Tuning a nanobody against a putative ABC transporter

The target is a putative ABC transporter from Magnetofaba australis, possibly just one domain of it.

Target sequence: MRNLSAHAEYGNGALFQGVSFELNPGESLAITAPEGGGKSHLLRLLAGLETPSAGEILLDGRPIASIAEPIRARRLGVVFSQPWEQFIAHDPWREVAMGVLAQGVESEALKQRVTQALQQTPLPQSLWRAPLERLSHGQAYWVMFAAALAMQPALLLLDEPGALLSETGEAHLVDLLHAQPQMARIVFTSRAARAQRMAAKHLSLGEGLGETNVK

Starting nanobody, numbered sequentially along the chain: QVQLQESGGGLVQAGGSLTLSCAVSGLTLDYYIFGWFRQAPGKEREFVAAISWLLGNAYYTDSVKGRFTISRDNAKNTVFLQMNSLKPEDTAVYYCAARSIFFGRGASKPENYQYWGQGTQVTVSS

Predicted starting complex, target first:
Amino acid sequence: MRNLSAHAEYGNGALFQGVSFELNPGESLAITAPEGGGKSHLLRLLAGLETPSAGEILLDGRPIASIAEPIRARRLGVVFSQPWEQFIAHDPWREVAMGVLAQGVESEALKQRVTQALQQTPLPQSLWRAPLERLSHGQAYWVMFAAALAMQPALLLLDEPGALLSETGEAHLVDLLHAQPQMARIVFTSRAARAQRMAAKHLSLGEGLGETNVK
Amino acid sequence: QVQLQESGGGLVQAGGSLTLSCAVSGLTLDYYIFGWFRQAPGKEREFVAAISWLLGNAYYTDSVKGRFTISRDNAKNTVFLQMNSLKPEDTAVYYCAARSIFFGRGASKPENYQYWGQGTQVTVSS
């Protein structure tokens, strides 16, 4: 069964665009477009935050608009480009724990999930309880990424992943993504080199309707 | 259907106290962060305080820290803003807002909040 099936048209003022693709479990896709080329709109559409003008988007075979948000969040995660816009808790550990707790995971299972997610990142354990405002932009990005990983989604949408990281940090991110063979991912980026490193399949948002470039 | 209904606004003298309430319906509250925002005439809507329903973690803008307390009551599905030591500068329309913890979890940006109340006026006289 496909994780995501998107055969939809959507508009943004005077610009009208279409997408058509399927994503199977464990597959990776990069969606490229220039700045302002509709990546953010498409991301919100695929996350179920907006409704297409025509067609539909299916998550696990169901119209994504029909899936209640708590159920959708068990299957689909989003990592935005700006970590500060996502943080609610005081420190990394609590920030990572919050979504897992919302899934009803408690006690030792919670500790294990949170610890495992943070341990996959280069964020030093000494910072796990430090105030989030002390973190560098790259360290804050890792907290945001760990929070998404801890929820164990089947599909992860990533907006300009690694843009806040050093060259070494981005290399670690690429390795981490490749180490997730059961998690499908969609990478949204304006950078062709990033797309090549982070996904096997590629789709370019063209200027105008319906244009796609699958690998 | 999601509804956020503010109440408790009014006129109060400087140094006084006021409690705002926001009754929430149509949401599974554990999945949301609730915020209070305010807008004075001629100014942009600004962040005041937020609380994660599930964890109870609270965050405040600097100008209200120590004076305002955000809280929630699970039994009443209600978010509160206790405002003490009120100043004329606190005069504004106060809005309750909600956003999902699963997408865009930052507390302070009004554009990240999905649901809004109609607002309640707080006026602090000198």

Every structure and outcome here reflects a computer model's view of the interface, and none is a laboratory measurement.

1. Problem: What does R105K, in the binder's CDR3, do to the starting design? Solution: Predicted affinity decreases. R105 forms a salt bridge with target E95 and a hydrogen bond to its backbone. Lysine keeps the charge but lacks arginine's broad guanidinium group, which may matter in this starting arrangement. The variant cannot be placed reliably, so that explanation is tentative. The starting design stays.

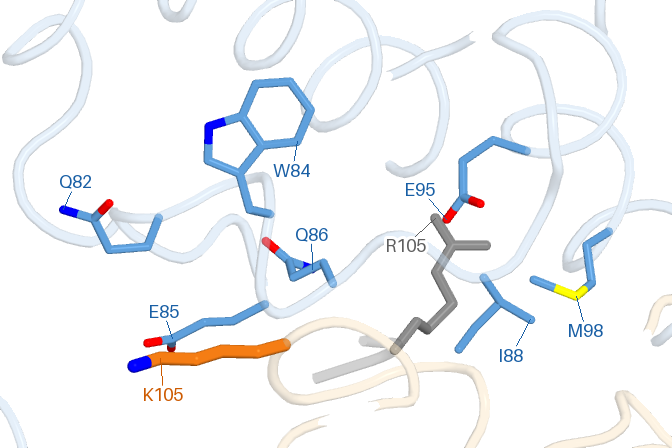
R105K laid onto the earlier design's pose near target E85 and E95, with the old side chain gray, the new one orange and target residues blue. Each close-up shows one of several predicted models, with close polar atoms joined by dashes; some don't hold up in repeat predictions, and the text doesn't count them.

2. Problem: How does N57D, in CDR2, compare with the starting design? Solution: It scores above it. N57 only grazes target A89 and H90. D57 rests against both, hydrogen-bonds to the H90 backbone and forms a salt bridge with target R94, while binder S52 gains contact with target I88. Aspartate has nearly the shape of asparagine, so its negative charge is the likely source of the gain. N57D is carried forward.

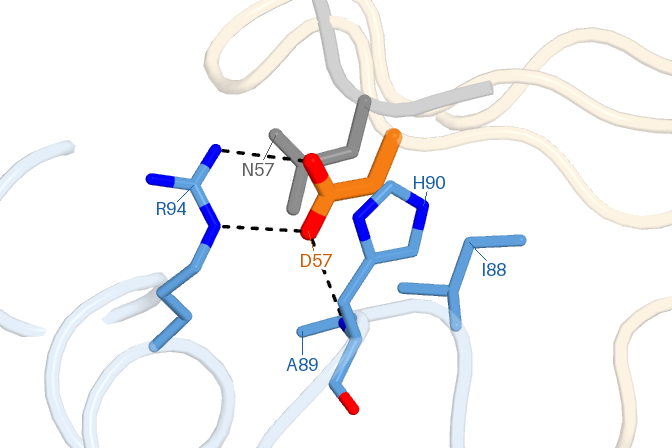
N57D beside target I88, A89, H90 and R94.

3. Problem: What follows from combining D30N in CDR1, L54I in CDR2 and F103S in CDR3? Solution: Predicted affinity increases greatly. N30 settles against target A102, which D30 hardly reached. I54 keeps target L101 and A102 but lets go of M98. Serine gives up the contacts of F103 with target L49, E69, R72, L76 and V78, and just brushes F80. Elsewhere, binder L55 gains target A89, and binder Q114 loses its hydrogen bond to target E69. These contacts do not readily explain the gain, and no single mutation can take the credit. All three are kept.

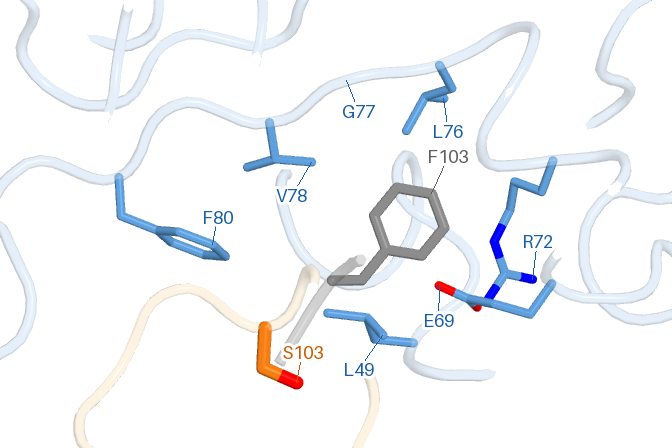
F103S with target L49, E69, R72, L76, V78 and F80.

4. Problem: What is the effect of Y31H in CDR1 together with F102Y in CDR3? Solution: The predicted effect is positive. The smaller H31 keeps target P70 and A102 but releases E69, A73 and Q103. Y102 retains target A73, G99 and M151, trades E69 for P70, and hydrogen-bonds to Q103. Binder Q114 regains its bond to target E69, while N30 loses target A102. Tyrosine plausibly suits this spot by offering a ring to the nonpolar surface and a hydroxyl to its polar edge, though neither mutation is tested alone. Both join the best design so far.

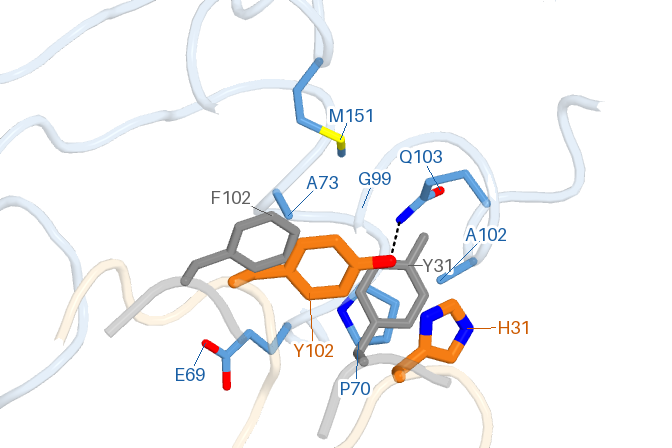
F102Y and Y31H among target P70, A73, G99, A102, Q103 and M151.

5. Problem: How does the binder fare with D57I? Solution: The mutation is predicted to be strongly deleterious. Isoleucine touches only target A89, losing the H90 hydrogen bond and the R94 salt bridge. Nearby, binder L55 loses its hold on target R94, and S52 parts from target I88. New contacts from binder Y59 and H31 apparently cannot make up for a missing carboxylate. D57 stays.

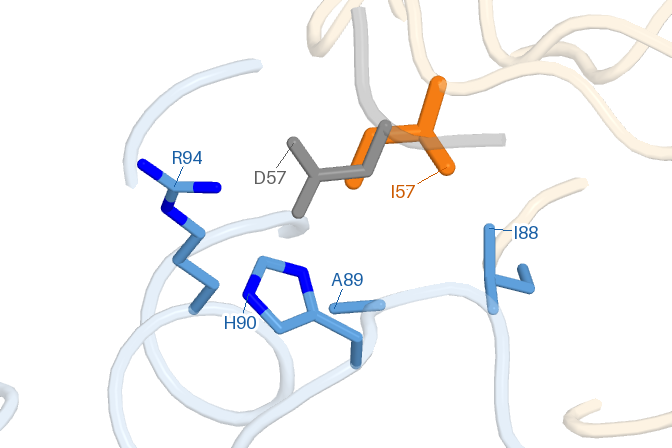
D57I next to target I88, A89, H90 and R94.

6. Problem: What do I101L, G104P and G106D do in CDR3? Solution: Together they are predicted to be neutral. L101 lies against target M98 as isoleucine does. P104 contacts target F80 and D106 contacts target W84, where the glycines made only glancing contact. However, binder H31 loses target A102, and binder S108 loses its hydrogen bond to target Q86. Gains and losses may cancel, and the mutations are not kept.

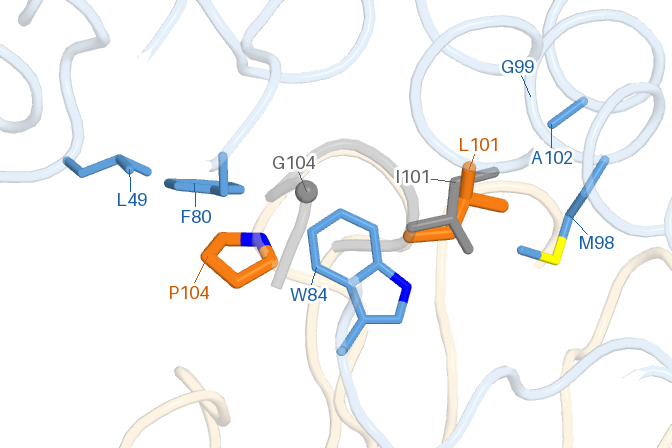
I101L and G104P with target F80, W84 and M98.

7. Problem: What happens with I33P, in CDR1? Solution: Predicted affinity decreases sharply. I33 sits against target I88, whereas proline finds no lasting contact and the binder shifts. Binder Y32 and I101 reach target E69, and S52 reaches target M98, but L55 loses target A89 and its backbone bond to R94, and H31 loses target A102. The cause could be the missing hydrophobic contact, proline's constraint on the backbone, or both. I33 is retained.

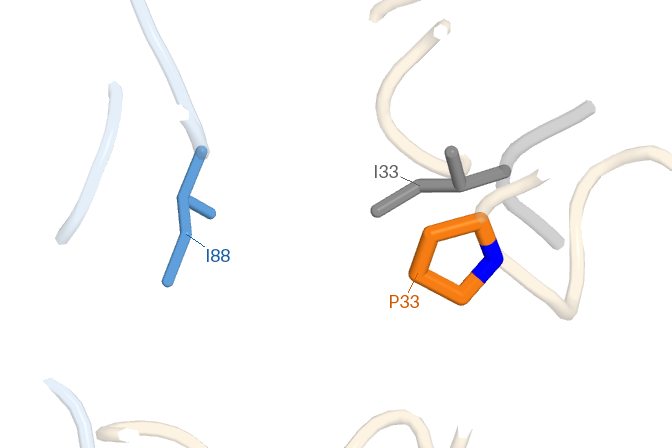
I33P beside target I88.

8. Problem: How does Y102W compare with the best design so far? Solution: It scores about level. Tryptophan covers the same patch, adds target E69 and A102, and hydrogen-bonds to the G99 backbone instead of Q103. Binder I101 gains target A102, but H31 loses it, L55 loses target A89, and binder R105 comes near the like-charged target R44. The site seems to have room for a larger ring without rewarding it. Y102 stays.

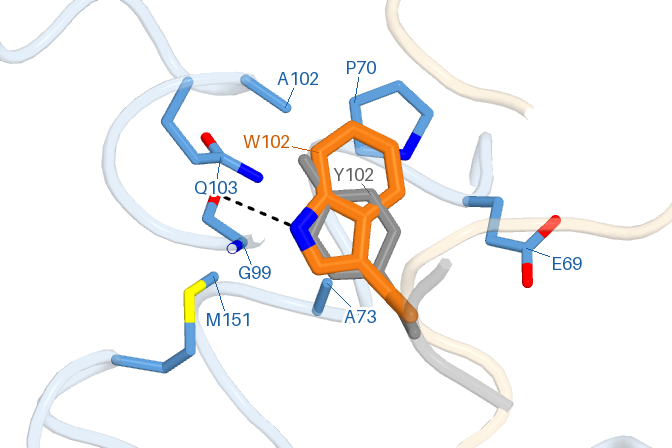
Y102W among target E69, P70, A73, G99, A102, Q103 and M151.

9. Problem: What comes of Y59Q in CDR2 with R105M and G106M in CDR3? Solution: Predicted affinity is essentially unchanged. Q59 exchanges tyrosine's contact with target Q86 for contact with I88 and a hydrogen bond to the F87 backbone. M106 finds no stable partner, and binder S108 loses its bond to target Q86. By this stage R105 leans on target F80 rather than pairing with E95, and methionine does likewise, suggesting the charge is now dispensable. The set is not adopted.

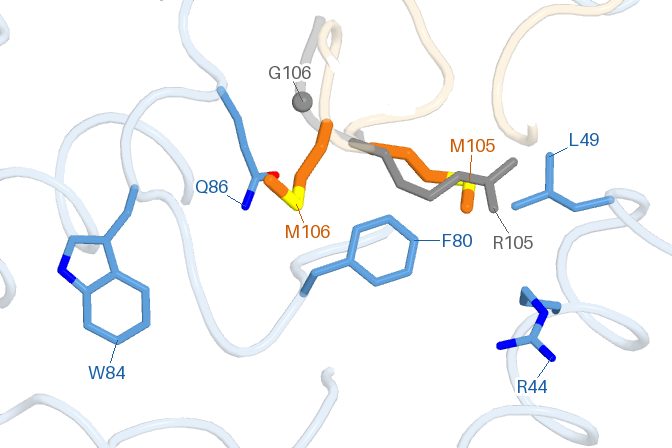
R105M and G106M near target R44, F80, W84 and Q86.

10. Problem: What does R105Y do on its own? Solution: It is predicted to be neutral. Tyrosine takes arginine's place against target F80. Unlike in step 1, there is no salt bridge to lose, which may be why a bulky uncharged side chain serves equally well. R105 remains.

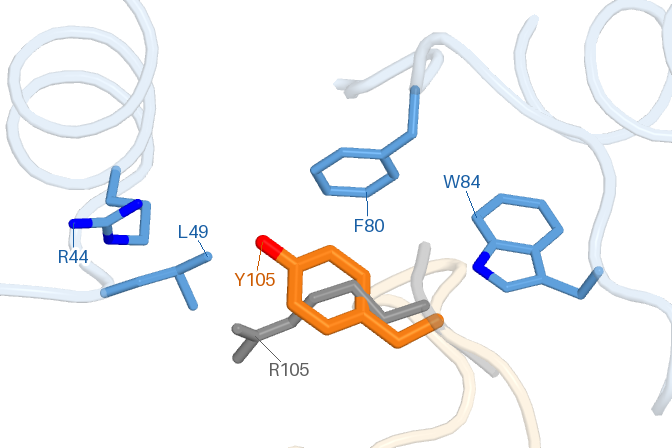
R105Y near target R44, L49, F80 and W84.

11. Problem: How does the binder respond to N30K, S52K and D57L? Solution: The combination is expected to hurt badly. No dependable placement emerges, so the new contacts are unknown. Leucine cannot reproduce the bonds of D57 to target H90 and R94. Lysine puts a long, charged side chain where little S52 meets target I88, and another replaces N30, which scarcely touches target A102. Step 5 makes the loss of D57 a likely contributor, though the lysines may share the blame. None is kept.

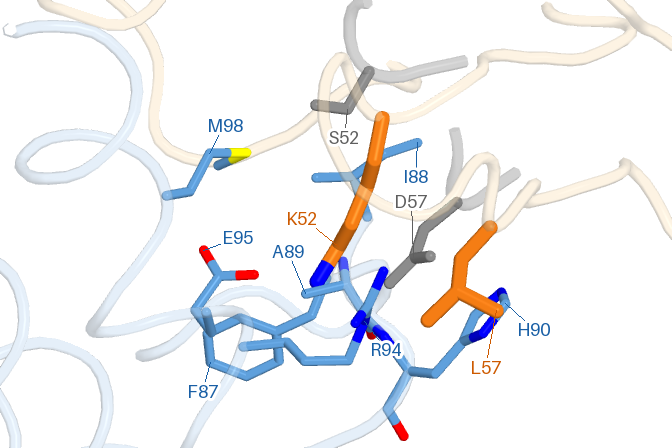
D57L and S52K laid onto the earlier design's pose, near target I88, A89, H90 and R94.

12. Problem: Where do L55I, D57M and G104Q leave the design? Solution: It scores far below the best design so far. I55 keeps target M98 but loses A89 and R94, including the backbone hydrogen bond. M57 touches target A89, H90 and R94 without aspartate's polar bonds, and Q104 meets target F80. Binder S52 also loses target I88, and Y102 loses target P70. Touching the same residues seems a poor substitute for pairing with them, although the mutations cannot be judged separately. All are dropped.

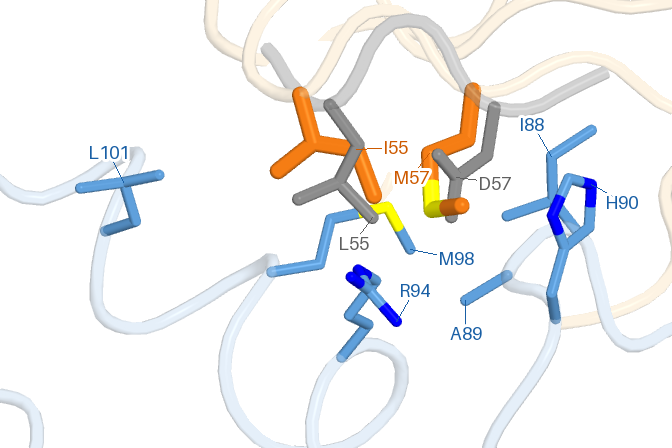
D57M and L55I with target A89, H90, R94 and M98.

13. Problem: What is the effect of D57N with Y102F? Solution: The predicted effect is strongly negative. N57 contacts only target A89. F102 keeps target A73, G99 and M151 but loses P70 and Q103. Binder H31 gains a hydrogen bond to the target A102 backbone, while Q114 loses its bond to target E69. Both mutations restore starting residues and remove polar bonds, so either may contribute. D57 and Y102 stay.

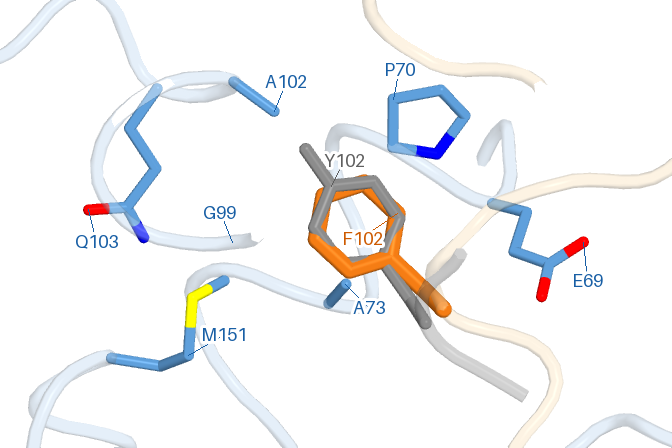
Y102F among target P70, A73, G99, Q103 and M151.

14. Problem: What happens when H31S accompanies D57N? Solution: Predicted affinity decreases greatly. S31 keeps target P70 but not A102. N57 touches target I88 and H90 and hydrogen-bonds to the I88 backbone, while binder Y59 gains bonds to the target backbone at F87 and I88. Yet the salt bridge is gone, L55 loses target R94, and S52 loses target I88. Extra neutral hydrogen bonds appear not to replace the charge pair, though H31S may also carry a cost. Neither mutation is kept.

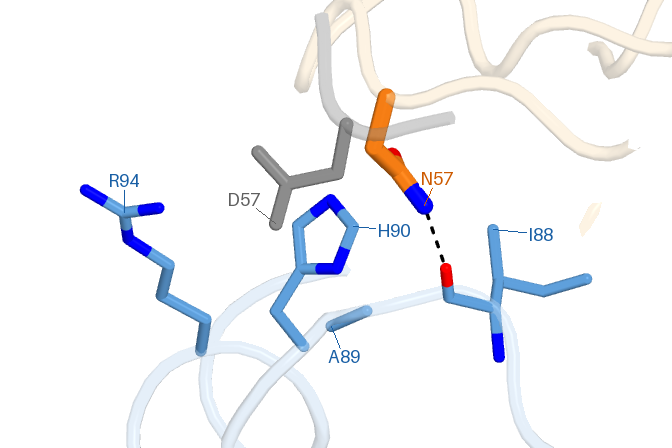
D57N beside target I88, A89, H90 and R94.

The best design overall comes from step 4 and carries D30N, Y31H, L54I, N57D, F102Y and F103S. It scores far above the start, and its interface is modelled with confidence.

Final sequence: QVQLQESGGGLVQAGGSLTLSCAVSGLTLNHYIFGWFRQAPGKEREFVAAISWILGDAYYTDSVKGRFTISRDNAKNTVFLQMNSLKPEDTAVYYCAARSIYSGRGASKPENYQYWGQGTQVTVSS

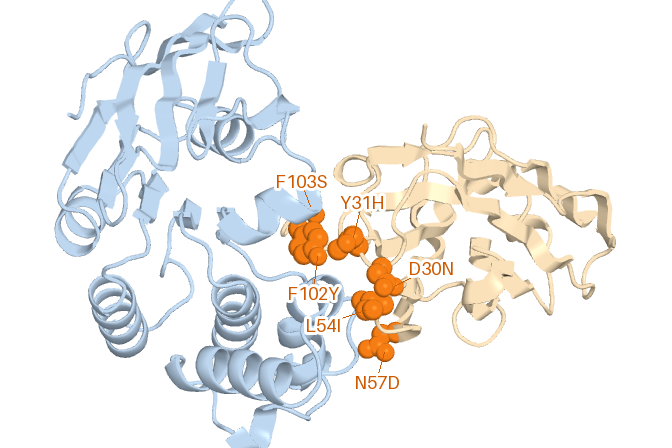
The whole final complex, with the target pale blue, the binder pale orange and the side chains that differ from the start as orange spheres.

For this target, the predictions most clearly favor aspartate at binder position 57, paired with target R94 and the H90 backbone. Every variant that replaces it scores far lower. They also favor isoleucine rather than proline at 33, against target I88. The best model surrounds these with a small S52 and with hydrophobic I54, L55 and I101 along the target helix from R94 to A102.

At binder position 102, the predictions favor an aromatic ring that can donate a hydrogen bond, tyrosine or tryptophan, over target A73, G99 and M151. H31 sits alongside on target P70 and A102, while S100 and Q114 hydrogen-bond to target E69, and S108 to target Q86. Position 103 needs no large ring, and 104 to 106 appear tolerant in the improved design, where added contact with target F80 or W84 brings no net predicted gain. The changes to avoid are removing the charge at 57, putting proline at 33 and, less certainly, introducing lysine at 52 or 105.